# Residue replacements in a minibinder against a DUF3131 domain-containing protein

The target was a DUF3131 domain-containing protein from Enterobacteriaceae, possibly represented here by a single domain.

Target sequence: GARVAWQYYVNNTQPNGLANAHDGEPWLSLWSVGSYLFAVVAAEQLHIVTAAEGDERIAAALFTLGQLPLNAQGLPAAQYHADTLHILGNPDSSAIGMGRLLTALQTLLWRYPQHAAAVRDLFNQWRVGALISNSPASQAAAPLHHWALA

Its site was mostly helical, with contributions from strands and loops, and mixed aromatic and aliphatic side chains with polar groups and an arginine. The binder was a helical miniprotein of 91 residues.

Starting binder sequence: MKLSKEEKKRRKKVAKEAAKEVKDLVKKLKKKKLSEKDREKRAIQIVIAFNQIMLDKAIERKDEEALIGIMFPGGDDEDNPFKKFFKKLLR

Here is the predicted structure of the unmutated complex.
């Protein structure tokens, strides 16, 4: 179940705070970073990690996301070397990866007031603010504290 | 880590339901000709909506395995069937 899935991230998180896209391979994608952020939120909700550990993981990831080299359009590339953060291959961004990552970042913004400034800084840096809706319905859909966890 | 058959089935079910809701949005978007820049922005918004709908459905149903599948893809996230779905839907 959830603890087994979380073990993947225990084994595949780089010292810089981002997670590999594939077990044992040192590269990442925008999709996989988004998935990692969702996983941290879920792991905290499921009491697999403490709030303090989740907070540390989120802070490290947000800081490193702010350091990503950007392409000519001012957006993150689709893939990076996980350790060095050099752009891997084609510098174009990925709508699929960006959508996943931005959804995860929006979830962090709504759920964690302590991370909101860092998330907003990323939205400003990448100039994606117009793409992100600040809808009350979306906020109500954020992960709830009463997830049924036996 | 391998996903059980039951976990794979749950993830496919949630993805199919979210895809139905997103298909109407995609039809409306494809009726308007957009510049390449605007098409990419709209594609991002569609993916955002899909992920939000999947999350909402998992929370609404209190289905821990579906929620795990959305948030905890496990080892091979790049082989995630959601990515294949989006490649078809947006292209």
């Amino acid at each position: 179940g959830a603890r087994v899935a979380w073990q993947y991230y225990v084994n595949n998180t780089q010292p810089n705070g981002l997670a590999n896209a594939h077990d044992g391979e040192p590269w990442l994608s925008l999709w996989s970073v988004g998935s990692y952020l969702f996983a941290v939120v879920a792991a905290e909700q499921l009491h697999i990690v403490t709030a303090a550990e989740g907070d540390e993981r989120i802070a490290a990831a947000l800081f490193t996301l702010g350091q990503l080299p950007l392409n000519a359009q001012g957006l993150p590339a689709a893939q990076y070397h996980a350790d060095t953060l050099h752009i891997l291959g084609n510098p174009d961004s990925s709508a699929i990866g960006m959508g996943r990552l931005l959804t995860a970042l929006q979830t962090l913004l709504w759920r964690y007031p302590q991370h909101a400034a860092a998330v907003r800084d990323l939205f400003n840096q990448w100039r994606v603010g117009a793409l992100i809706s600040n809808s009350p319905a979306s906020q109500a859909a954020a992960p709830l504290h009463h997830w049924a966890l036996a | 880590m391998k996903l059980s058959k039951e976990e794979k089935k749950r993830r496919k079910k949630v993805a199919k339901e979210a895809a139905k809701e997103v298909k109407d949005l995609v039809k409306k978007l494809k009726k308007k000709k957009l510049s390449e820049k605007d098409r990419e922005k709209r594609a991002i918004q569609i993916v955002i909506a899909f992920n939000q709908i999947m999350l909402d459905k998992a929370i609404e149903r209190k289905d821990e395995e579906a929620l795990i599948g959305i948030m905890f893809p496990g080892g091979d996230d790049e082989d995630n069937p959601f990515k294949k779905f989006f490649k078809k839907l947006l292209r």

All structures and binding outcomes came from computational prediction, and none was measured. Every replacement was made in the binder, and each mutant was compared with the baseline, the best design up to that point.

1. Ile44Thr + Asn51Asp was predicted to improve binding and became the baseline. Both positions lay in binder helix 2. Thr44 kept the isoleucine's contacts with target Met98 and Leu131 and added a hydrogen bond to the backbone of target Ala95. Asn51 had hydrogen-bonded to target Arg100, whereas the negatively charged Asp51 formed a salt bridge with it. Either polar interaction could have helped, but the replacements came together and the pose shifted, so neither could be credited alone.

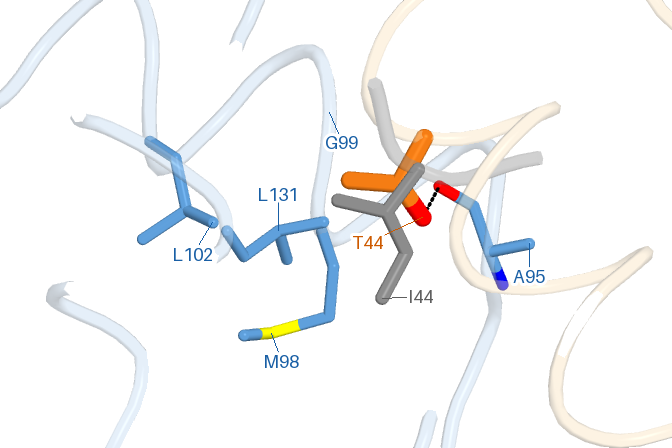
Ile44Thr, with the old side chain in gray, the new one in orange, and target Ala95, Met98, Gly99, Leu102 and Leu131 in blue. Dashes in these pictures mark polar contacts in a single prediction; the text follows the consensus of the predictions, so the two can differ.

2. Leu3Met was predicted to impair binding and was not kept. Neither side chain made a lasting target contact from this loop near the binder's N-terminus. Elsewhere, binder Asp77 lost its hydrogen bond to target Ser29, and binder Asn80 left target Trp31. The contacts at position 3 did not explain the result.

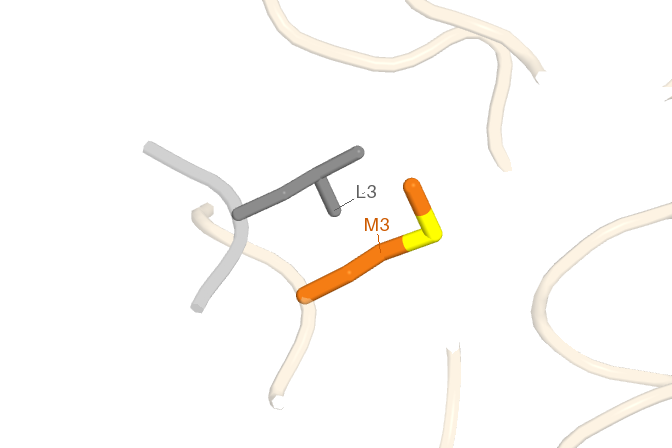
Leu3Met, with no target residue near enough to be drawn.

3. For Arg10Phe + Gly75Pro, the predicted effect was negative, and the baseline stood. Position 10, in binder helix 1, had no stable target contact with either residue. In the loop after helix 3, Pro75 only grazed target Ala21 and His22, as the glycine had. Binder Thr44 and Gln45 lost their hydrogen bonds to the target backbone, which may have contributed to the decline.

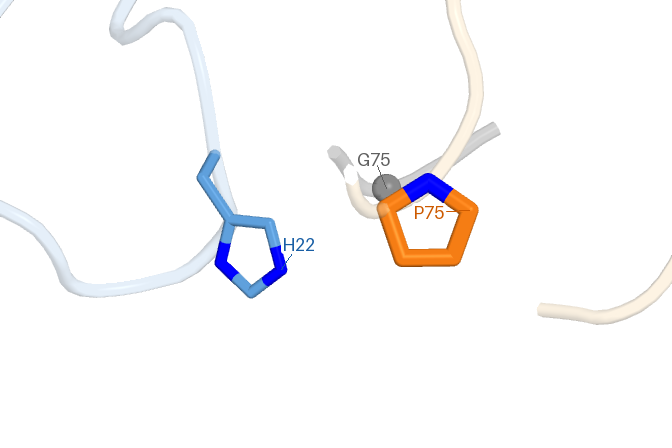
Gly75Pro beside target His22.

4. Val47Gln + Gly75Pro improved predicted binding, and both replacements were carried forward. In helix 2, Gln47 lay against target Ile96 and Gly99, like the valine before it. The pose shifted, and this time Pro75 rested on target Tyr8 and His22, while binder Leu55 and Ile59 reached target Leu144. Proline stiffens a loop and can stack against aromatic rings. Since it had also appeared in mutant 3, however, any benefit seemed to depend on the accompanying replacement.

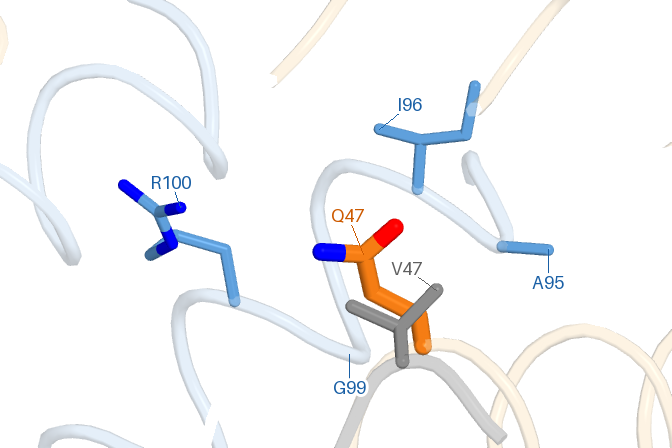
Val47Gln with target Ala95, Ile96, Gly99 and Arg100.

5. Phe72Gly was predicted to impair binding severely and was discarded. From the binder loop, the phenyl ring had occupied a hydrophobic pocket lined by target Ala2, Ala5, Trp6, Ala39, Ala42, Ala43 and Leu46. In the shifted pose, Gly72 merely brushed target Tyr9, Trp31, Ser35 and Arg100, and binder Met71 lost its backbone hydrogen bond to target Ala39. The small alanines probably left room for a large ring, a space that glycine could not fill.

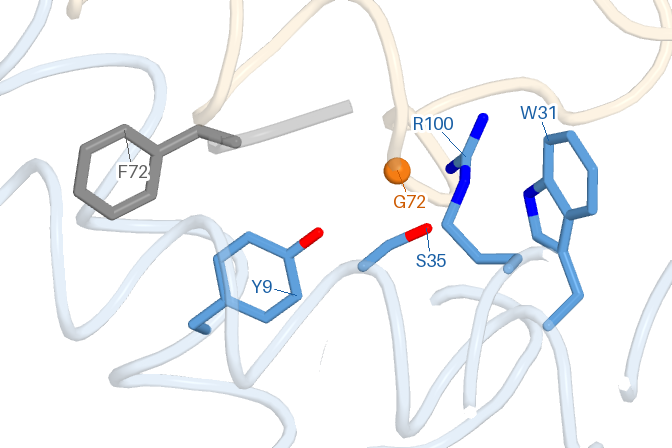
Phe72Gly, with the old binder laid onto the new pose, near target Tyr9, Trp31, Ser35 and Arg100.

6. With Pro73Ser, predicted binding was greatly reduced, so the proline stayed. This loop residue had sat against target Trp31 and Ser35, whereas the serine made only a backbone hydrogen bond to that tryptophan. Neighboring binder residues Met71 and Phe72 lost touch with target Val41 and Ala2, respectively. New hydrogen bonds, here and elsewhere, apparently did not make up for the packing and rigidity of the proline ring.

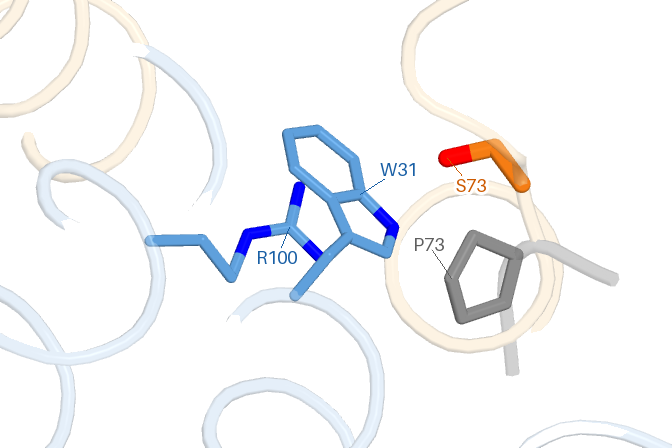
Pro73Ser, with the old binder laid onto the new pose, near target Trp31 and Arg100.

7. Pro75Gly + Lys83Glu had a strongly negative predicted effect and was rejected. In the baseline loop, Pro75 had contacted target Tyr8 and His22, and Lys83 had lain along target Trp31 and Ile96. The mutant could not be placed reliably on the target, so its contacts were unknown. A more flexible loop, or the exchange of a long cationic side chain for a shorter acid, could have been responsible.

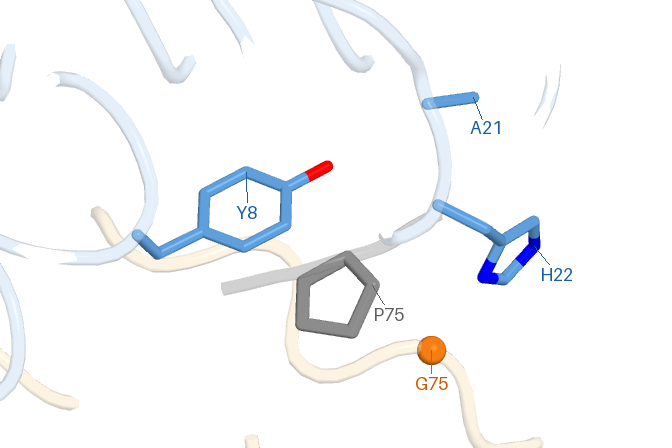
Pro75Gly with target Tyr8, Ala21 and His22.

8. Leu67Ile + Asp76Glu was predicted to impair binding greatly and was dropped. In helix 3, Ile67 still touched target Trp147. In the loop, Glu76 reproduced the aspartate's backbone hydrogen bond with target Ala21, its hydrogen bond to target Ser29 and its packing against target Ala21 and Trp31. Binder Leu55 left target Phe38, but the largely preserved contacts did not account for so large a decline.

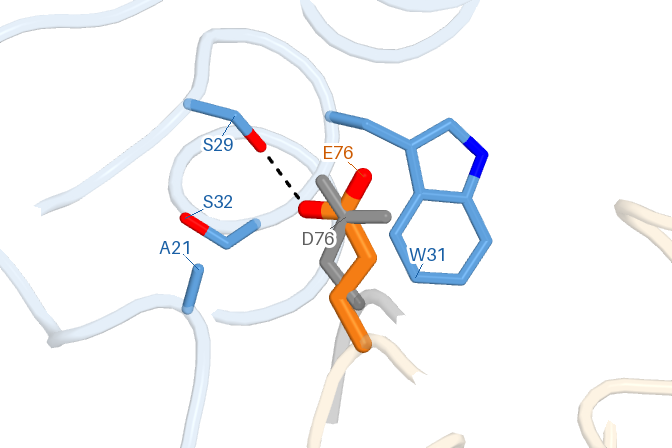
Asp76Glu with target Ala21, Ser29, Trp31 and Ser32.

9. Ile59Met + Met71Leu sharply reduced predicted binding, leaving the baseline in place. In helix 2, Met59 retained the contact with target Trp147 but not that with target Leu144. In helix 3, Leu71 still met target Phe38, Ala42 and Trp147, but lacked the methionine's contact with target Val41 and its backbone hydrogen bond with target Ala39. A branched side chain may have fitted this recess less well, although the effect of position 71 was not isolated.

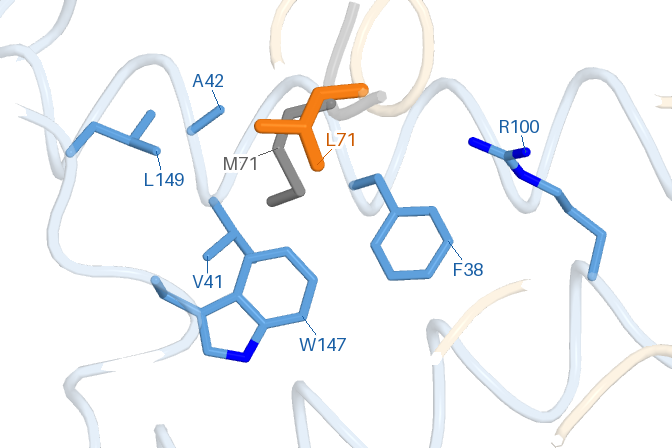
Met71Leu among target Phe38, Val41, Ala42, Arg100, Trp147 and Leu149.

10. The predicted effect of Leu55Tyr + Phe82Gln was strongly negative, and neither replacement was kept. Leu55, in helix 2, had touched target Phe38 and Leu144. The larger tyrosine lay against target Leu144 and Trp147 instead, and binder Ile59 lost its contact with that leucine. In the loop, Phe82 had only skimmed target Trp31 and Arg100, while Gln82 hydrogen-bonded to the arginine. Disturbed hydrophobic packing may have outweighed the new bond.

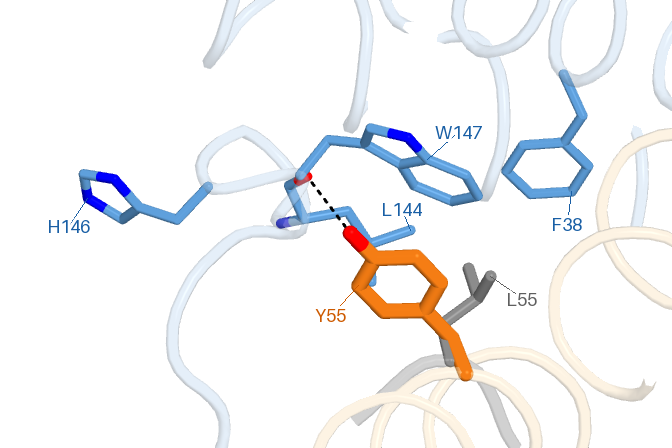
Leu55Tyr with target Phe38, Leu144, His146 and Trp147.

11. Gln52Glu was predicted to improve binding and entered the baseline. This helix 2 residue kept its contact with target Ala137 and gained a hydrogen bond to that residue's backbone. Along the same helix, binder Glu40 bonded to the backbone of target Ala95, and binder Ala49 met target Pro136, although binder Leu55 and Ile59 gave up some packing. A carboxylate is a good acceptor for a backbone NH, and it plausibly helped seat the helix.

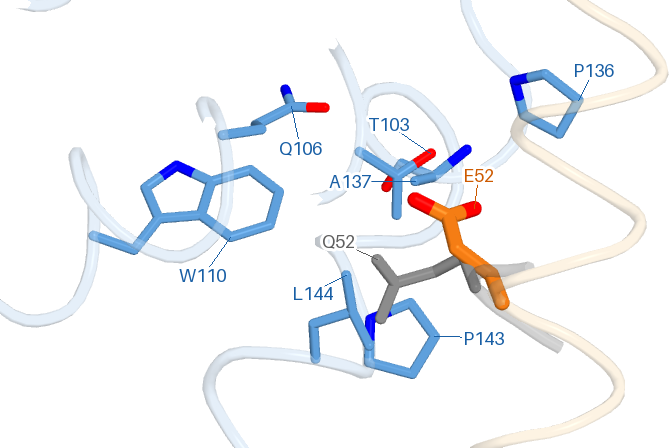
Gln52Glu with surrounding target residues, including Gln106, Pro136, Ala137 and Leu144.

12. Pro73Leu + Pro75Gly greatly reduced predicted binding and was set aside. Pro73 had fitted against target Trp31 and Ser35, whereas Leu73 contacted target Phe38 and Arg100 and made a backbone hydrogen bond to the tryptophan. Gly75 lost the proline's contacts with target Tyr8 and His22. The pose shifted, and binder Glu40 parted from target Ala95. Removing both prolines probably loosened the loop, in keeping with mutants 6 and 7.

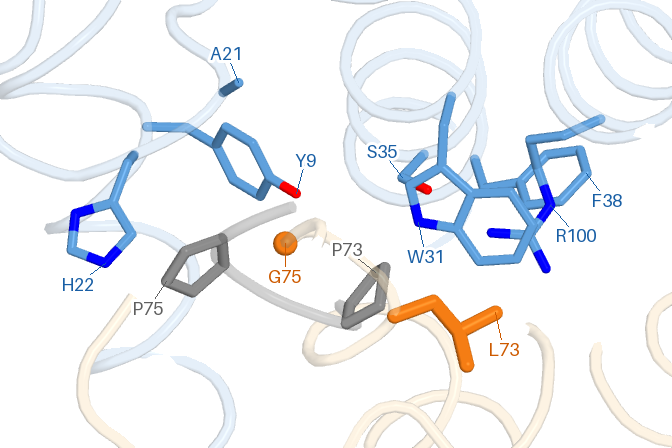
Pro73Leu + Pro75Gly with target residues including His22, Trp31, Ser35, Phe38 and Arg100.

13. Lys41Ala + Asp56Tyr was predicted to impair binding severely and was not adopted. Both positions were in helix 2. The long Lys41 side chain had leaned on target Leu131, which alanine scarcely reached, while Tyr56 touched target Pro143 just as the aspartate had. Binder Ala49 and Leu90 also lost contact with target Pro136 and Ile96, respectively. Lost packing was a possible cause, but the two replacements could not be separated.

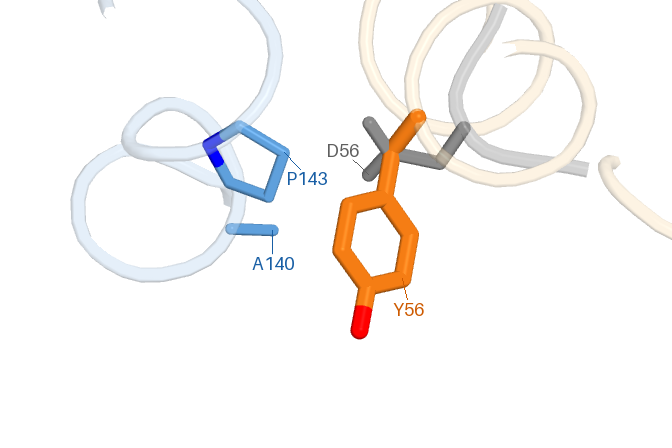
Asp56Tyr beside target Ala140 and Pro143.

14. For Met71Val, the predicted effect was strongly negative, and methionine was retained. Val71 touched target Phe38 and Ala39, but no longer reached target Ala42 or Trp147, and the backbone hydrogen bond with target Ala39 disappeared. That bond had also been absent with leucine in mutant 9. This single replacement supported the inference that the recess suited a long, unbranched side chain that let the two backbones approach.

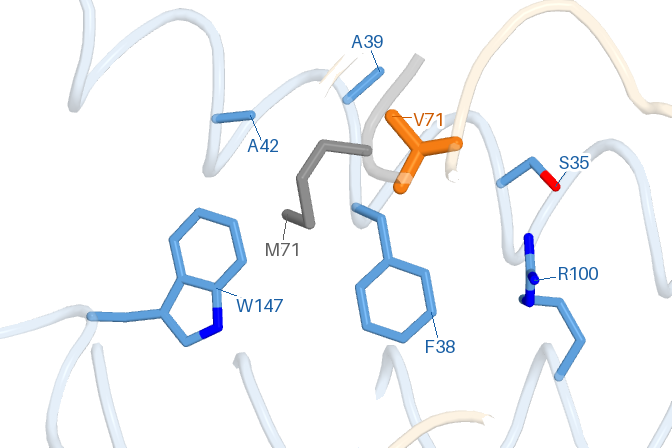
Met71Val among target Ser35, Phe38, Ala39, Ala42, Arg100 and Trp147.

15. With Gln45Lys, predicted binding fell steeply, and the baseline was unchanged. From helix 2, Gln45 had rested on target Leu131 and hydrogen-bonded to its backbone. Lys45 made only glancing contact with target Ala130 and Leu131, and packing against target Ile96, Pro136 and Leu144 was lost elsewhere. The neutral amide probably matched the exposed backbone better than the longer, charged lysine did.

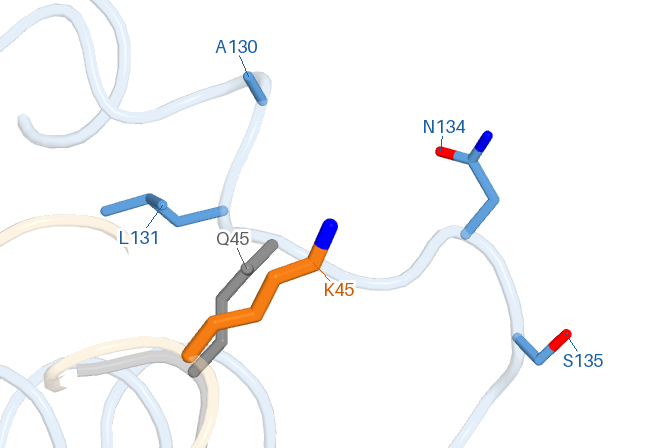
Gln45Lys with target Ala130, Leu131, Asn134 and Ser135.

16. Asp51His + Asp76Glu was predicted to impair binding greatly and was discarded. His51 touched target Trp31, Arg100 and Thr103, but offered the arginine a hydrogen bond in place of the aspartate's salt bridge. Glu76 again preserved the contacts of Asp76. Loss of the charge pair was a plausible cause, yet Asp76Glu had also been part of mutant 8 and may have carried a cost of its own.

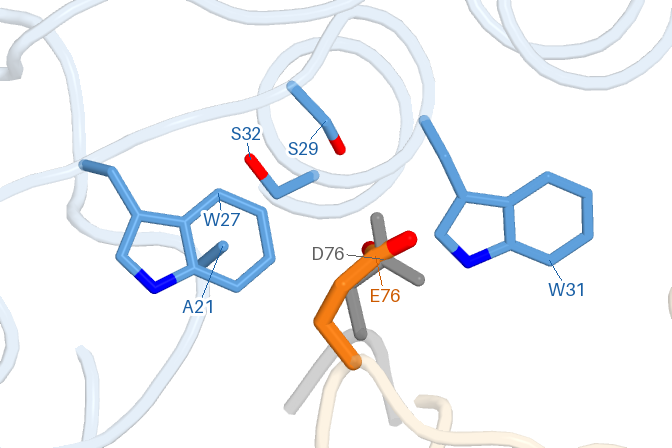
Asp76Glu with target Ala21, Trp27, Ser29, Trp31 and Ser32.

17. Gly74Lys had a strongly negative predicted effect and was rejected. Gly74, between the loop's prolines, had made a backbone hydrogen bond to target Tyr9. No trustworthy binding pose emerged for the mutant. Glycine tolerates tight spaces and backbone angles that other residues disfavor, so lysine may have crowded the target or distorted the turn.

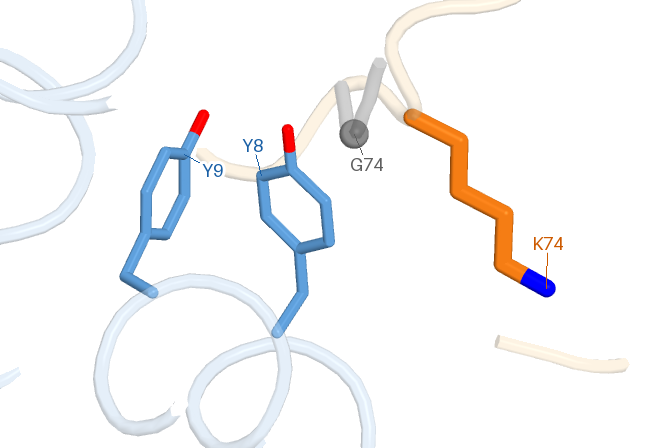
Gly74Lys beside target Tyr8 and Tyr9.

18. Gln45Ile + Asp76Arg greatly reduced predicted binding and was not kept. Gln45 had hydrogen-bonded to the backbone of target Leu131, and Asp76 to target Ala21 and Ser29. The mutant's placement was too uncertain for new contacts to be assigned. Isoleucine lacks a hydrogen-bonding side chain, and arginine adds bulk and reverses the aspartate's charge, so either could have disrupted its site.

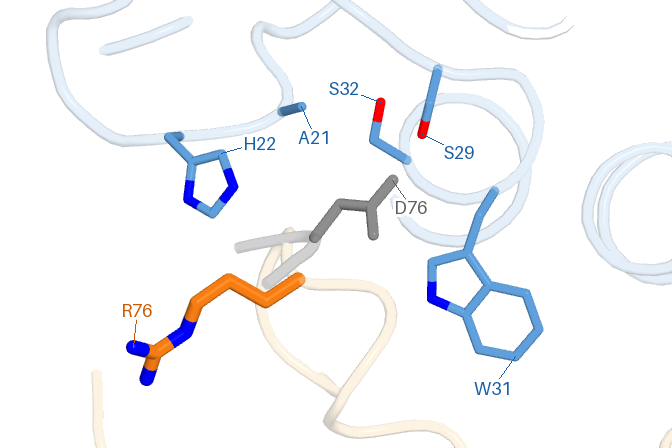
Asp76Arg with target Ala21, His22, Ser29, Trp31 and Ser32.

The best design overall was mutant 11, which carried Ile44Thr + Val47Gln + Asn51Asp + Gln52Glu + Gly75Pro. Its predicted binding was far better than that of the starting design, and its interface was modelled with confidence.

Final binder sequence: MKLSKEEKKRRKKVAKEAAKEVKDLVKKLKKKKLSEKDREKRATQIQIAFDEIMLDKAIERKDEEALIGIMFPGPDDEDNPFKKFFKKLLR

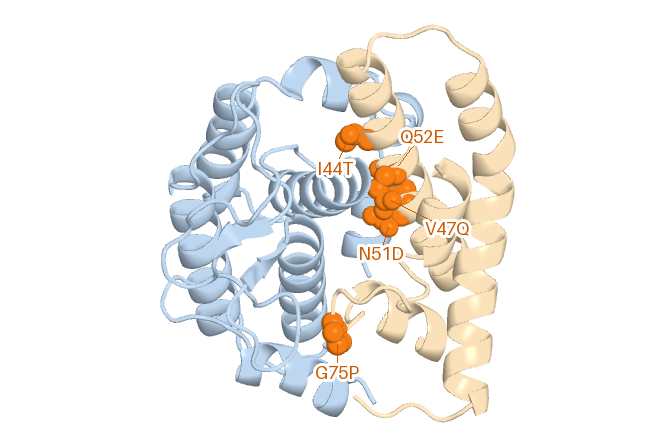
The final complex, with the target in pale blue, the binder in pale orange and side chains that differ from the start as orange spheres.

The predictions favored an interface carried mainly by two parts of the binder. The first was the end of helix 3 and the following loop. It called for an unbranched methionine at position 71 against target Phe38, Ala42 and Trp147, and a large hydrophobic ring at 72 in the target's alanine-rich pocket. Binder Pro73, Gly74 and Pro75 then followed the aromatic surface of target Trp31, Tyr9, Tyr8 and His22. A short acid at binder position 76, beside target Ser29, also appeared preferable, although positions 75 and 76 were never varied alone.

The second was helix 2, where the predictions favored polar side chains matched to specific partners: glutamine at 45 and glutamate at 52 for the backbones of target Leu131 and Ala137 and, on evidence from paired replacements only, aspartate at 51 for target Arg100. Binder Ile48, Leu55 and Ile59 supplied aliphatic packing alongside them. The predictions argued against emptying the pocket at binder position 72, branching at 71, removing the loop prolines, or placing lysine at 45 or 74. They also disfavored mutants that gained a hydrogen bond while giving up the loop's close packing.